Engineer: The target is the plasmid stabilization protein ParE from Alphaproteobacteria: MNVGGFRLSAPAEAELDRILDWSEEQFHAVGRMRYAALLVQAMQDLADDPQREGVGWVRPVKHPVGVYHAWHSRDHVPDPAERVHDPRHAVVFRIAEDGVADILGFVHDHMLRGRALRRIVRGNPFAPH

The starting antibody Fv is: VH: QVQLQESGPGLVKPSETLSLTCTVSGFPVNSRHLHWVRQAPGKGLEWLGVISRSGNTKYNTPFTSRLTISVDTSKNQFSLKLSSVTAADTAVYYCARMLQGYFDHWGQGTLVTVSS VL: EIVLTQSPDFQSVTPKEKVTITCRASQSPDELLHWYQQKPDQSPKLLIKHFIDLNSGIPSRFSGSGSGTDFTLTINSLEAEDAATYYCQQSKLTPLTFGQGTKLEIK

Structure prediction before any mutation:
Amino acid sequence: MNVGGFRLSAPAEAELDRILDWSEEQFHAVGRMRYAALLVQAMQDLADDPQREGVGWVRPVKHPVGVYHAWHSRDHVPDPAERVHDPRHAVVFRIAEDGVADILGFVHDHMLRGRALRRIVRGNPFAPH
Amino acid sequence: QVQLQESGPGLVKPSETLSLTCTVSGFPVNSRHLHWVRQAPGKGLEWLGVISRSGNTKYNTPFTSRLTISVDTSKNQFSLKLSSVTAADTAVYYCARMLQGYFDHWGQGTLVTVSS
Amino acid sequence: EIVLTQSPDFQSVTPKEKVTITCRASQSPDELLHWYQQKPDQSPKLLIKHFIDLNSGIPSRFSGSGSGTDFTLTINSLEAEDAATYYCQQSKLTPLTFGQGTKLEIK
């Protein structure tokens, strides 16, 4: 059963761990758990509807990628007590030929510039060579 | 090999329900966003609606009260029902598969004529 | 809703000439602007995806360009088989929309 409809690349997993470690340092274990729930919800939402509000498509390299700020999923977390109000990260993704969302990485919204996006996409195992 | 094939009656009486089925092969029907698009004779393409991988639907504004798109995973099919049809609903109806915003595969289309 | 307006509606062209067809969007579709060719009694055929990317199997005489709200399909040296109606389509916002079409005929 594929509940999420997405796959994380190894670089995306590593970046997720770094983001969550930072969230725990700033907001303790509860903050870590809430931010993890939001980022998982965001990946599920964009995988279900890559056309949803908040998805933008850009071309940092030869091939286009989707960028989806987690803010657009903040109220979609099922338990209101577990929601994050001011998330700071966007998900960088593409849709694979089998229809699954390949998650290339995450970028802080202050870093939503061509350089950061190019770094995430170049050499990513889910990106074309 | 990816294929989509529309089927259904070619003639529907006014006020009745137009019902079409798209049979897909080469991929699971619930693995992609699947769309209906129509084209009245001599006219352009008109998007009708979509069913998402998870079964959520969106419909073009003029059709929100009349259109139902559904999926049958056991038969690898998805369907269109358009109620209360008029002559204005006479068109070739296409099913189509989406990848990253574009339609990478289309059915051959089926003409539905709404006539007394 | 993003309205797509194509120009021209109809064009009669000589083989080997360069043909340009434009598509103007009422607001930016980002890169989510695509081009299709449709011959009589056939389903549409994808030519260009994400405004610039040539689809597999499409001859290199076809190309796409554009930015913001203005997009162009170019046929660099027209062949007789290119006589067809051409549509742009956006997928930035639902409802998905198509341009009204551009019909090309050979002189």
């Amino acid at each position: 059963m594929n509940v999420g409809g997405f796959r994380l690349s190894a670089p995306a997993e590593a970046e997720l761990d770094r983001i969550l470690d930072w969230s725990e340092e700033q907001f303790h274990a509860v903050g870590r758990m809430r931010y993890a729930a939001l980022l998982v919800q965001a990946m599920q939402d964009l995988a279900d509807d890559p056309q949803r509000e908040g998805v933008g498509w850009v071309r940092p390299v030869k091939h286009p990628v989707g960028v989806y700020h987690a803010w657009h999923s903040r109220d979609h977390v099922p338990d209101p007590a577990e929601r994050v109000h001011d998330p700071r990260h966007a998900v960088v993704f593409r849709i694979a030929e089998d229809g699954v969302a390949d998650i290339l990485g995450f970028v802080h919204d202050h870093m939503l510039r061509g350089r950061a996006l190019r770094r995430i996409v170049r050499g990513n195992p889910f990106a074309p060579h | 090999q990816v294929q989509l094939q529309e089927s259904g009656p070619g003639l529907v009486k006014p006020s009745e329900t137009l019902s079409l089925t798209c049979t897909v092969s080469g991929f699971p029907v619930n693995s992609r966003h699947l769309h209906w698009v129509r084209q009245a004779p001599g006219k352009g393409l008109e998007w009708l609606g979509v069913i998402s991988r998870s079964g959520n639907t969106k419909y073009n504004t003029p059709f929100t009260s009349r259109l139902t798109i559904s999926v049958d995973t056991s038969k690898n099919q998805f369907s269109l029902k358009l109620s209360s049809v008029t002559a204005a609903d006479t068109a070739v109806y296409y099913c189509a598969r989406m990848l990253q915003g574009y339609f990478d595969h289309w059915g051959q289309g089926t003409l539905v004529t709404v006539s007394s | 809703e993003i309205v797509l307006t194509q120009s021209p509606d109809f064009q009669s062209v000589t083989p080997k000439e360069k043909v340009t067809i434009t598509c103007r969007a009422s607001q930016s579709p980002d890169e989510l602007l695509h081009w299709y060719q449709q011959k009589p009694d056939q389903s549409p055929k994808l030519l260009i995806k994400h405004f610039i990317d040539l689809n597999s199997g499409i001859p290199s005489r076809f190309s796409g360009s554009g930015s913001g709200t203005d997009f162009t399909l170019t046929i660099n040296s027209l062949e007789a088989e290119d006589a067809a109606t051409y549509y742009c389509q956006q997928s930035k916002l639902t409802p998905l929309t198509f341009g009204q079409g551009t019909k090309l005929e050979i002189k």

Analyst: Every structure and binding outcome here is a computed prediction, with nothing measured.

Engineer: Binder residues carry H: or L:, target residues have no prefix, and each chain is numbered sequentially. Would H:Arg32 to Asn with H:Gln100 to Trp bind better or worse than the start?

Analyst: Worse, by prediction. H:Arg32 in CDR-H1 hydrogen-bonds to the Glu97 backbone and rests on Gly99. H:Gln100 in CDR-H3 bonds to the Ile95 backbone and lies against Ile95 and Trp57. The candidate cannot be placed reliably, perhaps because those anchors are gone.

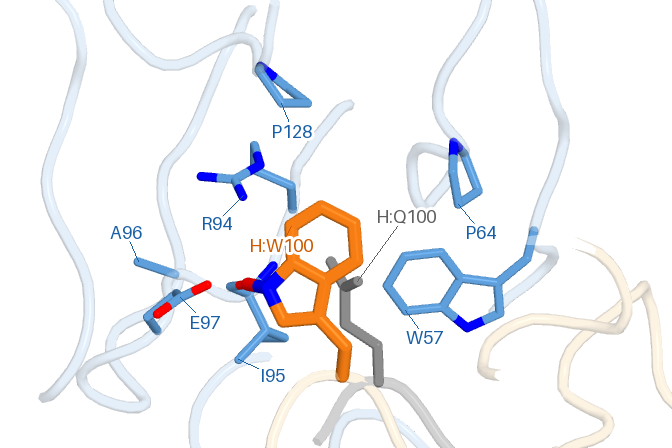
H:Gln100 to Trp, with the old side chain gray, the new one orange, and target residues including Trp57 and Ile95 blue. These views use one predicted model apiece and draw its polar contacts as dashes; only those that persist from model to model count as bonds in the text.

Engineer: If built, would H:Ser31 to Asp with H:Tyr102 to Phe beat the start?

Analyst: It is expected to, and becomes the running best. The contacts don't explain why. H:Ser31 grazes Asp98 and Gly99, Asp grazes only Asp98, and neither ring at H:102 makes steady contact. Elsewhere, L:Asp53 even loses its salt bridge to Arg59, and L:Lys92 its bond to the Val55 backbone.

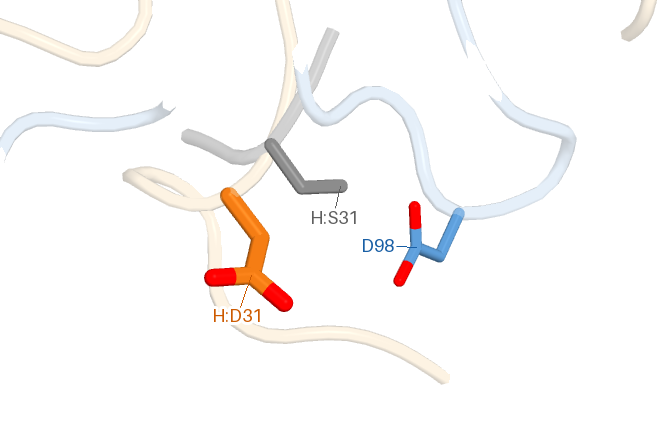
H:Ser31 to Asp beside target Asp98.

Engineer: Is L:Leu32 to Met affinity-enhancing, affinity-reducing or neutral?

Analyst: Strongly enhancing in the prediction, so it carries forward. Both side chains sit against Trp57 from CDR-L1, but neighboring L:Glu31 now nestles against Trp57, Val58 and Arg59. Flexible, unbranched Met may let the loop settle closer, outweighing some lost heavy-chain packing on Asp48 and Pro50.

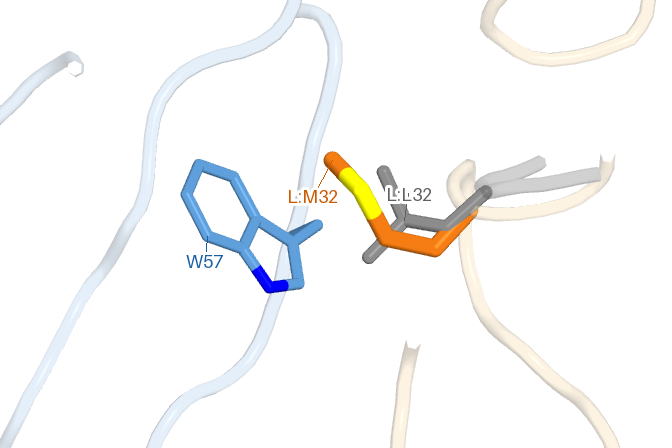
L:Leu32 to Met beside target Trp57.

Engineer: With H:Asp31 to Ser, H:Arg53 to Pro and L:Phe51 to Lys, does it still hold on as well?

Analyst: Yes, and better, as modelled; all three join the running best. In CDR-H2, Pro rests on Gly4 where Arg bonded to the Gly99 backbone. H:Ser31 skims Val3 and Asp98, and L:Lys51 drops Phe's faint contact with Arg59. H:His33 also moves its hydrogen bond from the backbone of Ala47 to that of Asp48, while losing packing there. No single swap can take the credit.

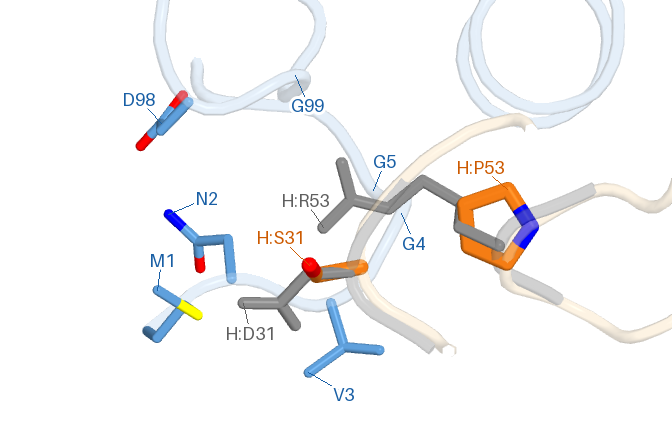
H:Arg53 to Pro and H:Asp31 to Ser near target Val3, Gly4, Asp98 and Gly99.

Engineer: Would L:Met32 to Phe with L:His50 to Glu be preferred over the running best?

Analyst: No, the running best is predicted to bind far better. There, L:Met32 meets Trp57, while L:His50 in CDR-L2 leans on Pro64 and makes a backbone hydrogen bond with Arg59. The candidate has no dependable pose; a rigid ring may crowd Trp57, or a carboxylate may suit Pro64 poorly.

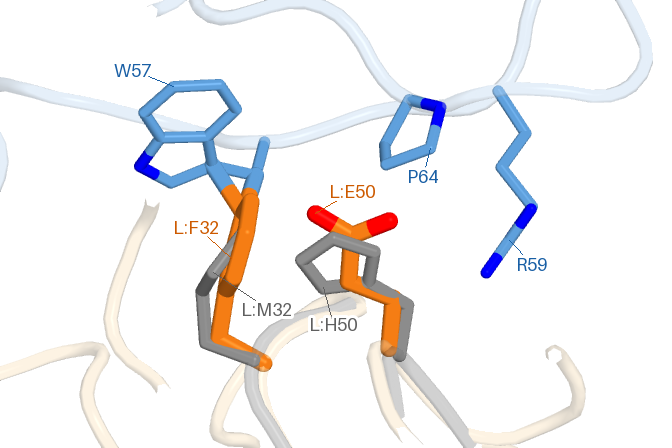
L:His50 to Glu and L:Met32 to Phe with target Trp57, Arg59 and Pro64.

Engineer: Does combining H:Ser54 to Glu, L:Asp53 to Phe and L:Ser91 to Glu reduce binding?

Analyst: Yes, predicted binding falls sharply. In the running best, H:Ser54 hydrogen-bonds to Asp48, L:Asp53 again pairs with Arg59, and L:Ser91 makes a backbone bond with Gln51. The new contacts are uncertain, but Glu could repel Asp48, and Phe cannot form a salt bridge.

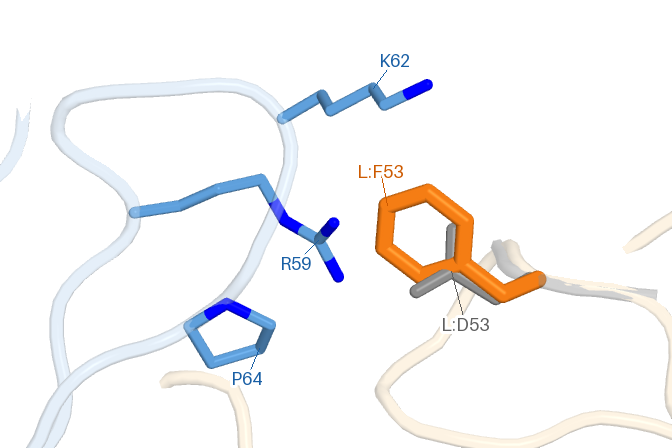
L:Asp53 to Phe laid onto the earlier pose, near target Arg59, Lys62 and Pro64.

Engineer: Would H:Pro28 to Val, H:Ser54 to Tyr and L:Asp53 to Pro bind better or worse?

Analyst: Far worse, as computed. The Asp48 hydrogen bond and Arg59 salt bridge from those sites vanish, and the pose shifts, leaving H:Tyr54 brushing Ala36 and Val40. Contacts with Gly4 and Gln51 go too, while H:28 stays unengaged. Tyr may be too bulky for Ser's place beside Asp48.

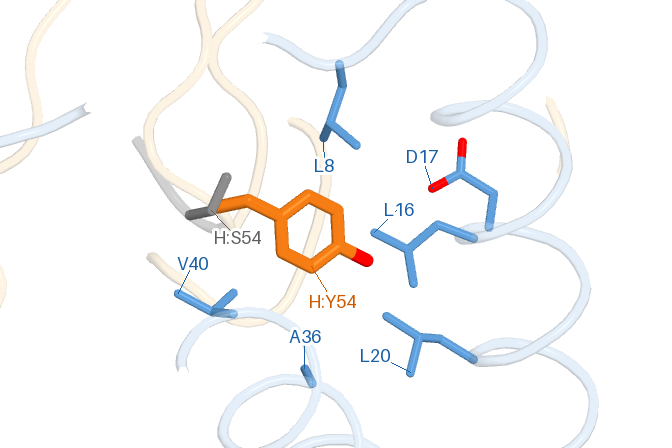
H:Ser54 to Tyr, with the old binder laid onto the new pose, near target Leu20, Ala36 and Val40.

Engineer: Would a candidate with H:Pro28 to Ile and H:Ser31 to Ile beat the running best?

Analyst: It is expected to fall far short. H:Ile31 presses on Val3, which Ser only skims, and H:28 still makes no steady contact. The heavy chain gains contacts with Ala47, Asp48 and Pro50, but L:Ser91 loses its Gln51 bond. That hardly explains so large a drop.

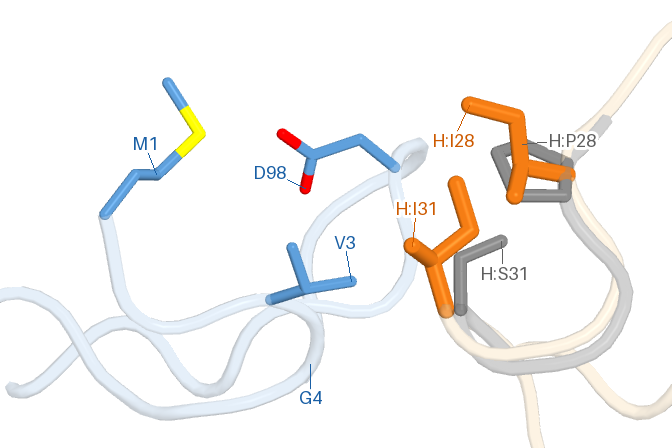
H:Ser31 to Ile and H:Pro28 to Ile near target Met1, Val3, Gly4 and Asp98.

Engineer: How would you classify the affinity effect of H:Ser52 to Arg, H:Pro53 to His and L:Glu31 to Asn?

Analyst: Strongly reducing, by prediction. H:Arg52 replaces Ser's Asp48 bond with one to its backbone and pairs with Asp49, but H:Lys58 loses its own Asp49 bridge. His gives up Pro's Gly4 packing. L:Asn31 bonds to the Trp57 backbone but forfeits the Arg59 bridge, and L:Ser91 loses its Gln51 bond. The new charge pair probably cannot repay those losses.

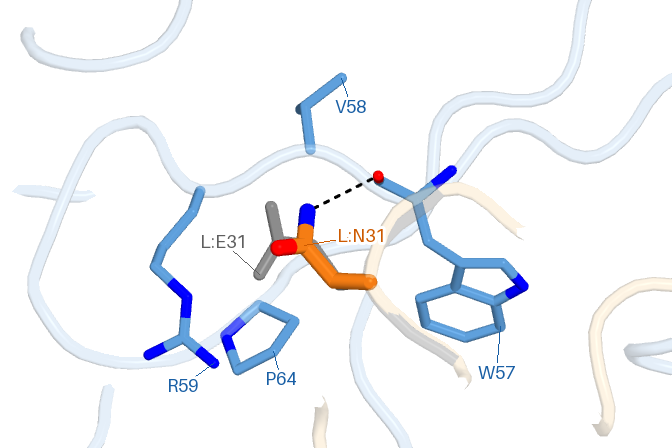
L:Glu31 to Asn with target Trp57, Val58, Arg59 and Pro64.

Engineer: Does H:Pro28 to Gln hold on as well as before?

Analyst: Yes, about as well in the model, so Pro stays. Neither residue steadily touches the target, which probably explains the tolerance.

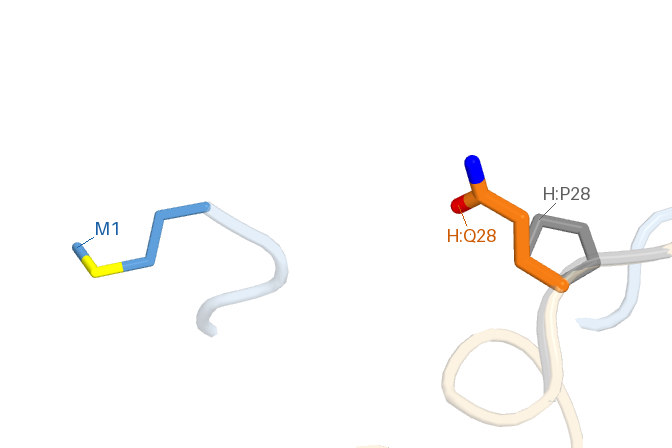
H:Pro28 to Gln with target Met1.

Engineer: Would L:Met32 to Leu be preferred for engaging the target?

Analyst: No, the running best has better predicted binding. Leu still meets Trp57; contacts with Pro50 and Val55 appear elsewhere, while H:Pro53 leaves Gly4. Single swaps in both directions now favor Met, perhaps for how it seats the whole binder.

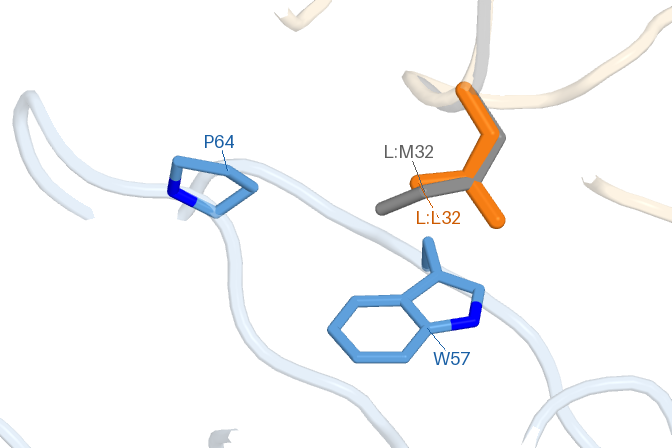
L:Met32 to Leu near target Trp57 and Pro64.

Engineer: Does H:His33 to Leu with L:Glu31 to Tyr reduce binding?

Analyst: Yes, greatly, as modelled. Leu lies on Pro50 but cannot replace His's bond to the Asp48 backbone. Tyr keeps packing against Val58 and Arg59 but lacks Glu's salt bridge, and the backbone bonds of L:His50 and L:Ser91 disappear. Packing seems a poor substitute for these polar links.

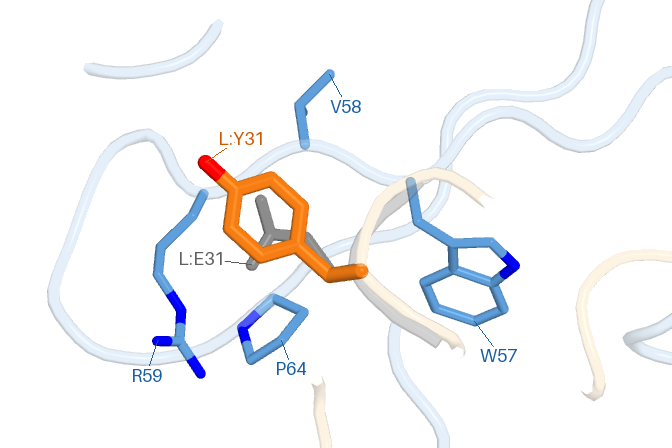
L:Glu31 to Tyr with target Trp57, Val58, Arg59 and Pro64.

Engineer: Would H:Gly101 to Leu with L:Ser91 to Gly bind better or worse?

Analyst: Neither; predicted binding is about even, so the running best stands. Where Gly only grazes Gln51, H:Leu101 reaches Pro50, Gln51 and Trp57, yet the added contact brings no net gain. L:Gly91 in CDR-L3 keeps the Gln51 bond, presumably because it needs only backbone.

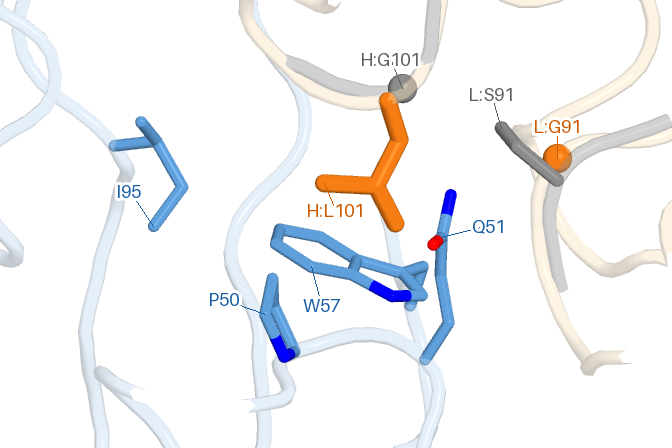
H:Gly101 to Leu and L:Ser91 to Gly near target Pro50, Gln51, Trp57 and Ile95.

Engineer: If built, would H:His33 to Trp, H:Ser54 to Val and L:Leu93 to Phe beat the running best?

Analyst: It is predicted to fall far short. Trp lies against Pro50 and Gly99, but the Asp48 hydrogen bonds from H:33, H:54 and unchanged H:Ser52 all go, as does the Gly4 packing. L:Phe93, like Leu, makes only glancing contact. Stripping Asp48 of partners is the likely cost.

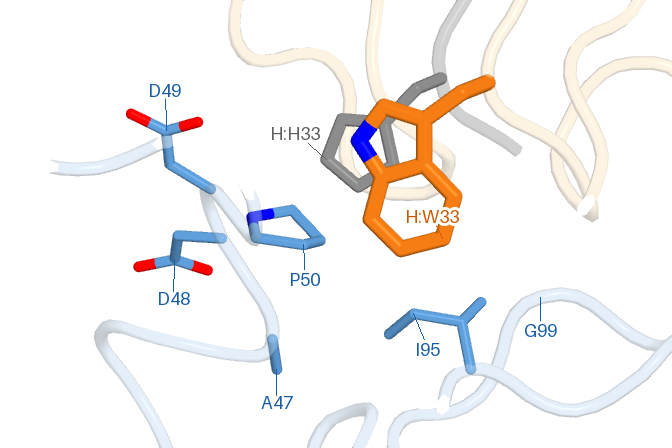
H:His33 to Trp near target Asp48, Pro50 and Gly99.

Engineer: Which design is best overall?

Analyst: The one carrying H:Arg53 to Pro, H:Tyr102 to Phe, L:Leu32 to Met and L:Phe51 to Lys. It has a confidently modelled interface and is predicted to bind far better than the start: VH: QVQLQESGPGLVKPSETLSLTCTVSGFPVNSRHLHWVRQAPGKGLEWLGVISPSGNTKYNTPFTSRLTISVDTSKNQFSLKLSSVTAADTAVYYCARMLQGFFDHWGQGTLVTVSS VL: EIVLTQSPDFQSVTPKEKVTITCRASQSPDEMLHWYQQKPDQSPKLLIKHKIDLNSGIPSRFSGSGSGTDFTLTINSLEAEDAATYYCQQSKLTPLTFGQGTKLEIK

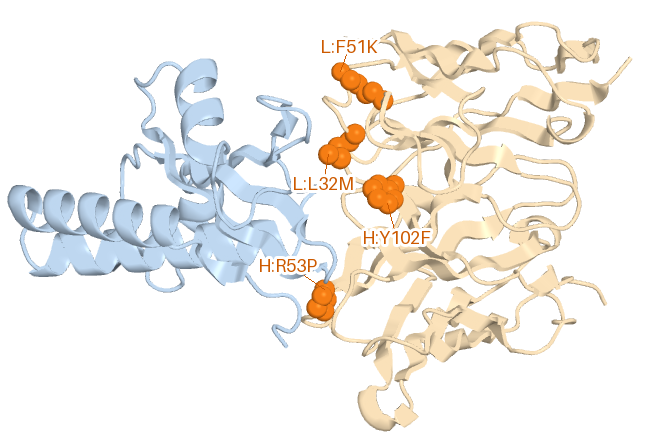
The final complex, with the target pale blue, the binder pale orange, and side chains that differ from the start as orange spheres.

Engineer: What does this target want from a binder?

Analyst: The predictions favor compact hydrogen-bonding partners around Asp48, namely H:His33, H:Ser52, H:Ser54 and H:Asn56, with positive H:Lys58 facing Asp49. They favor acidic L:Glu31 and L:Asp53 at Arg59, L:His50 against Pro64, and flexible L:Met32 on Trp57, the only gain isolated by a single swap. H:Arg32 and H:Gln100 supply long polar side chains that reach the backbone around Ile95 to Asp98.

They disfavor bulky, greasy or acidic replacements around Asp48 and removing the acids beside Arg59, though that evidence comes from combined swaps. Extra packing alone is no assurance of better predicted binding, especially when it costs a hydrogen bond or salt bridge.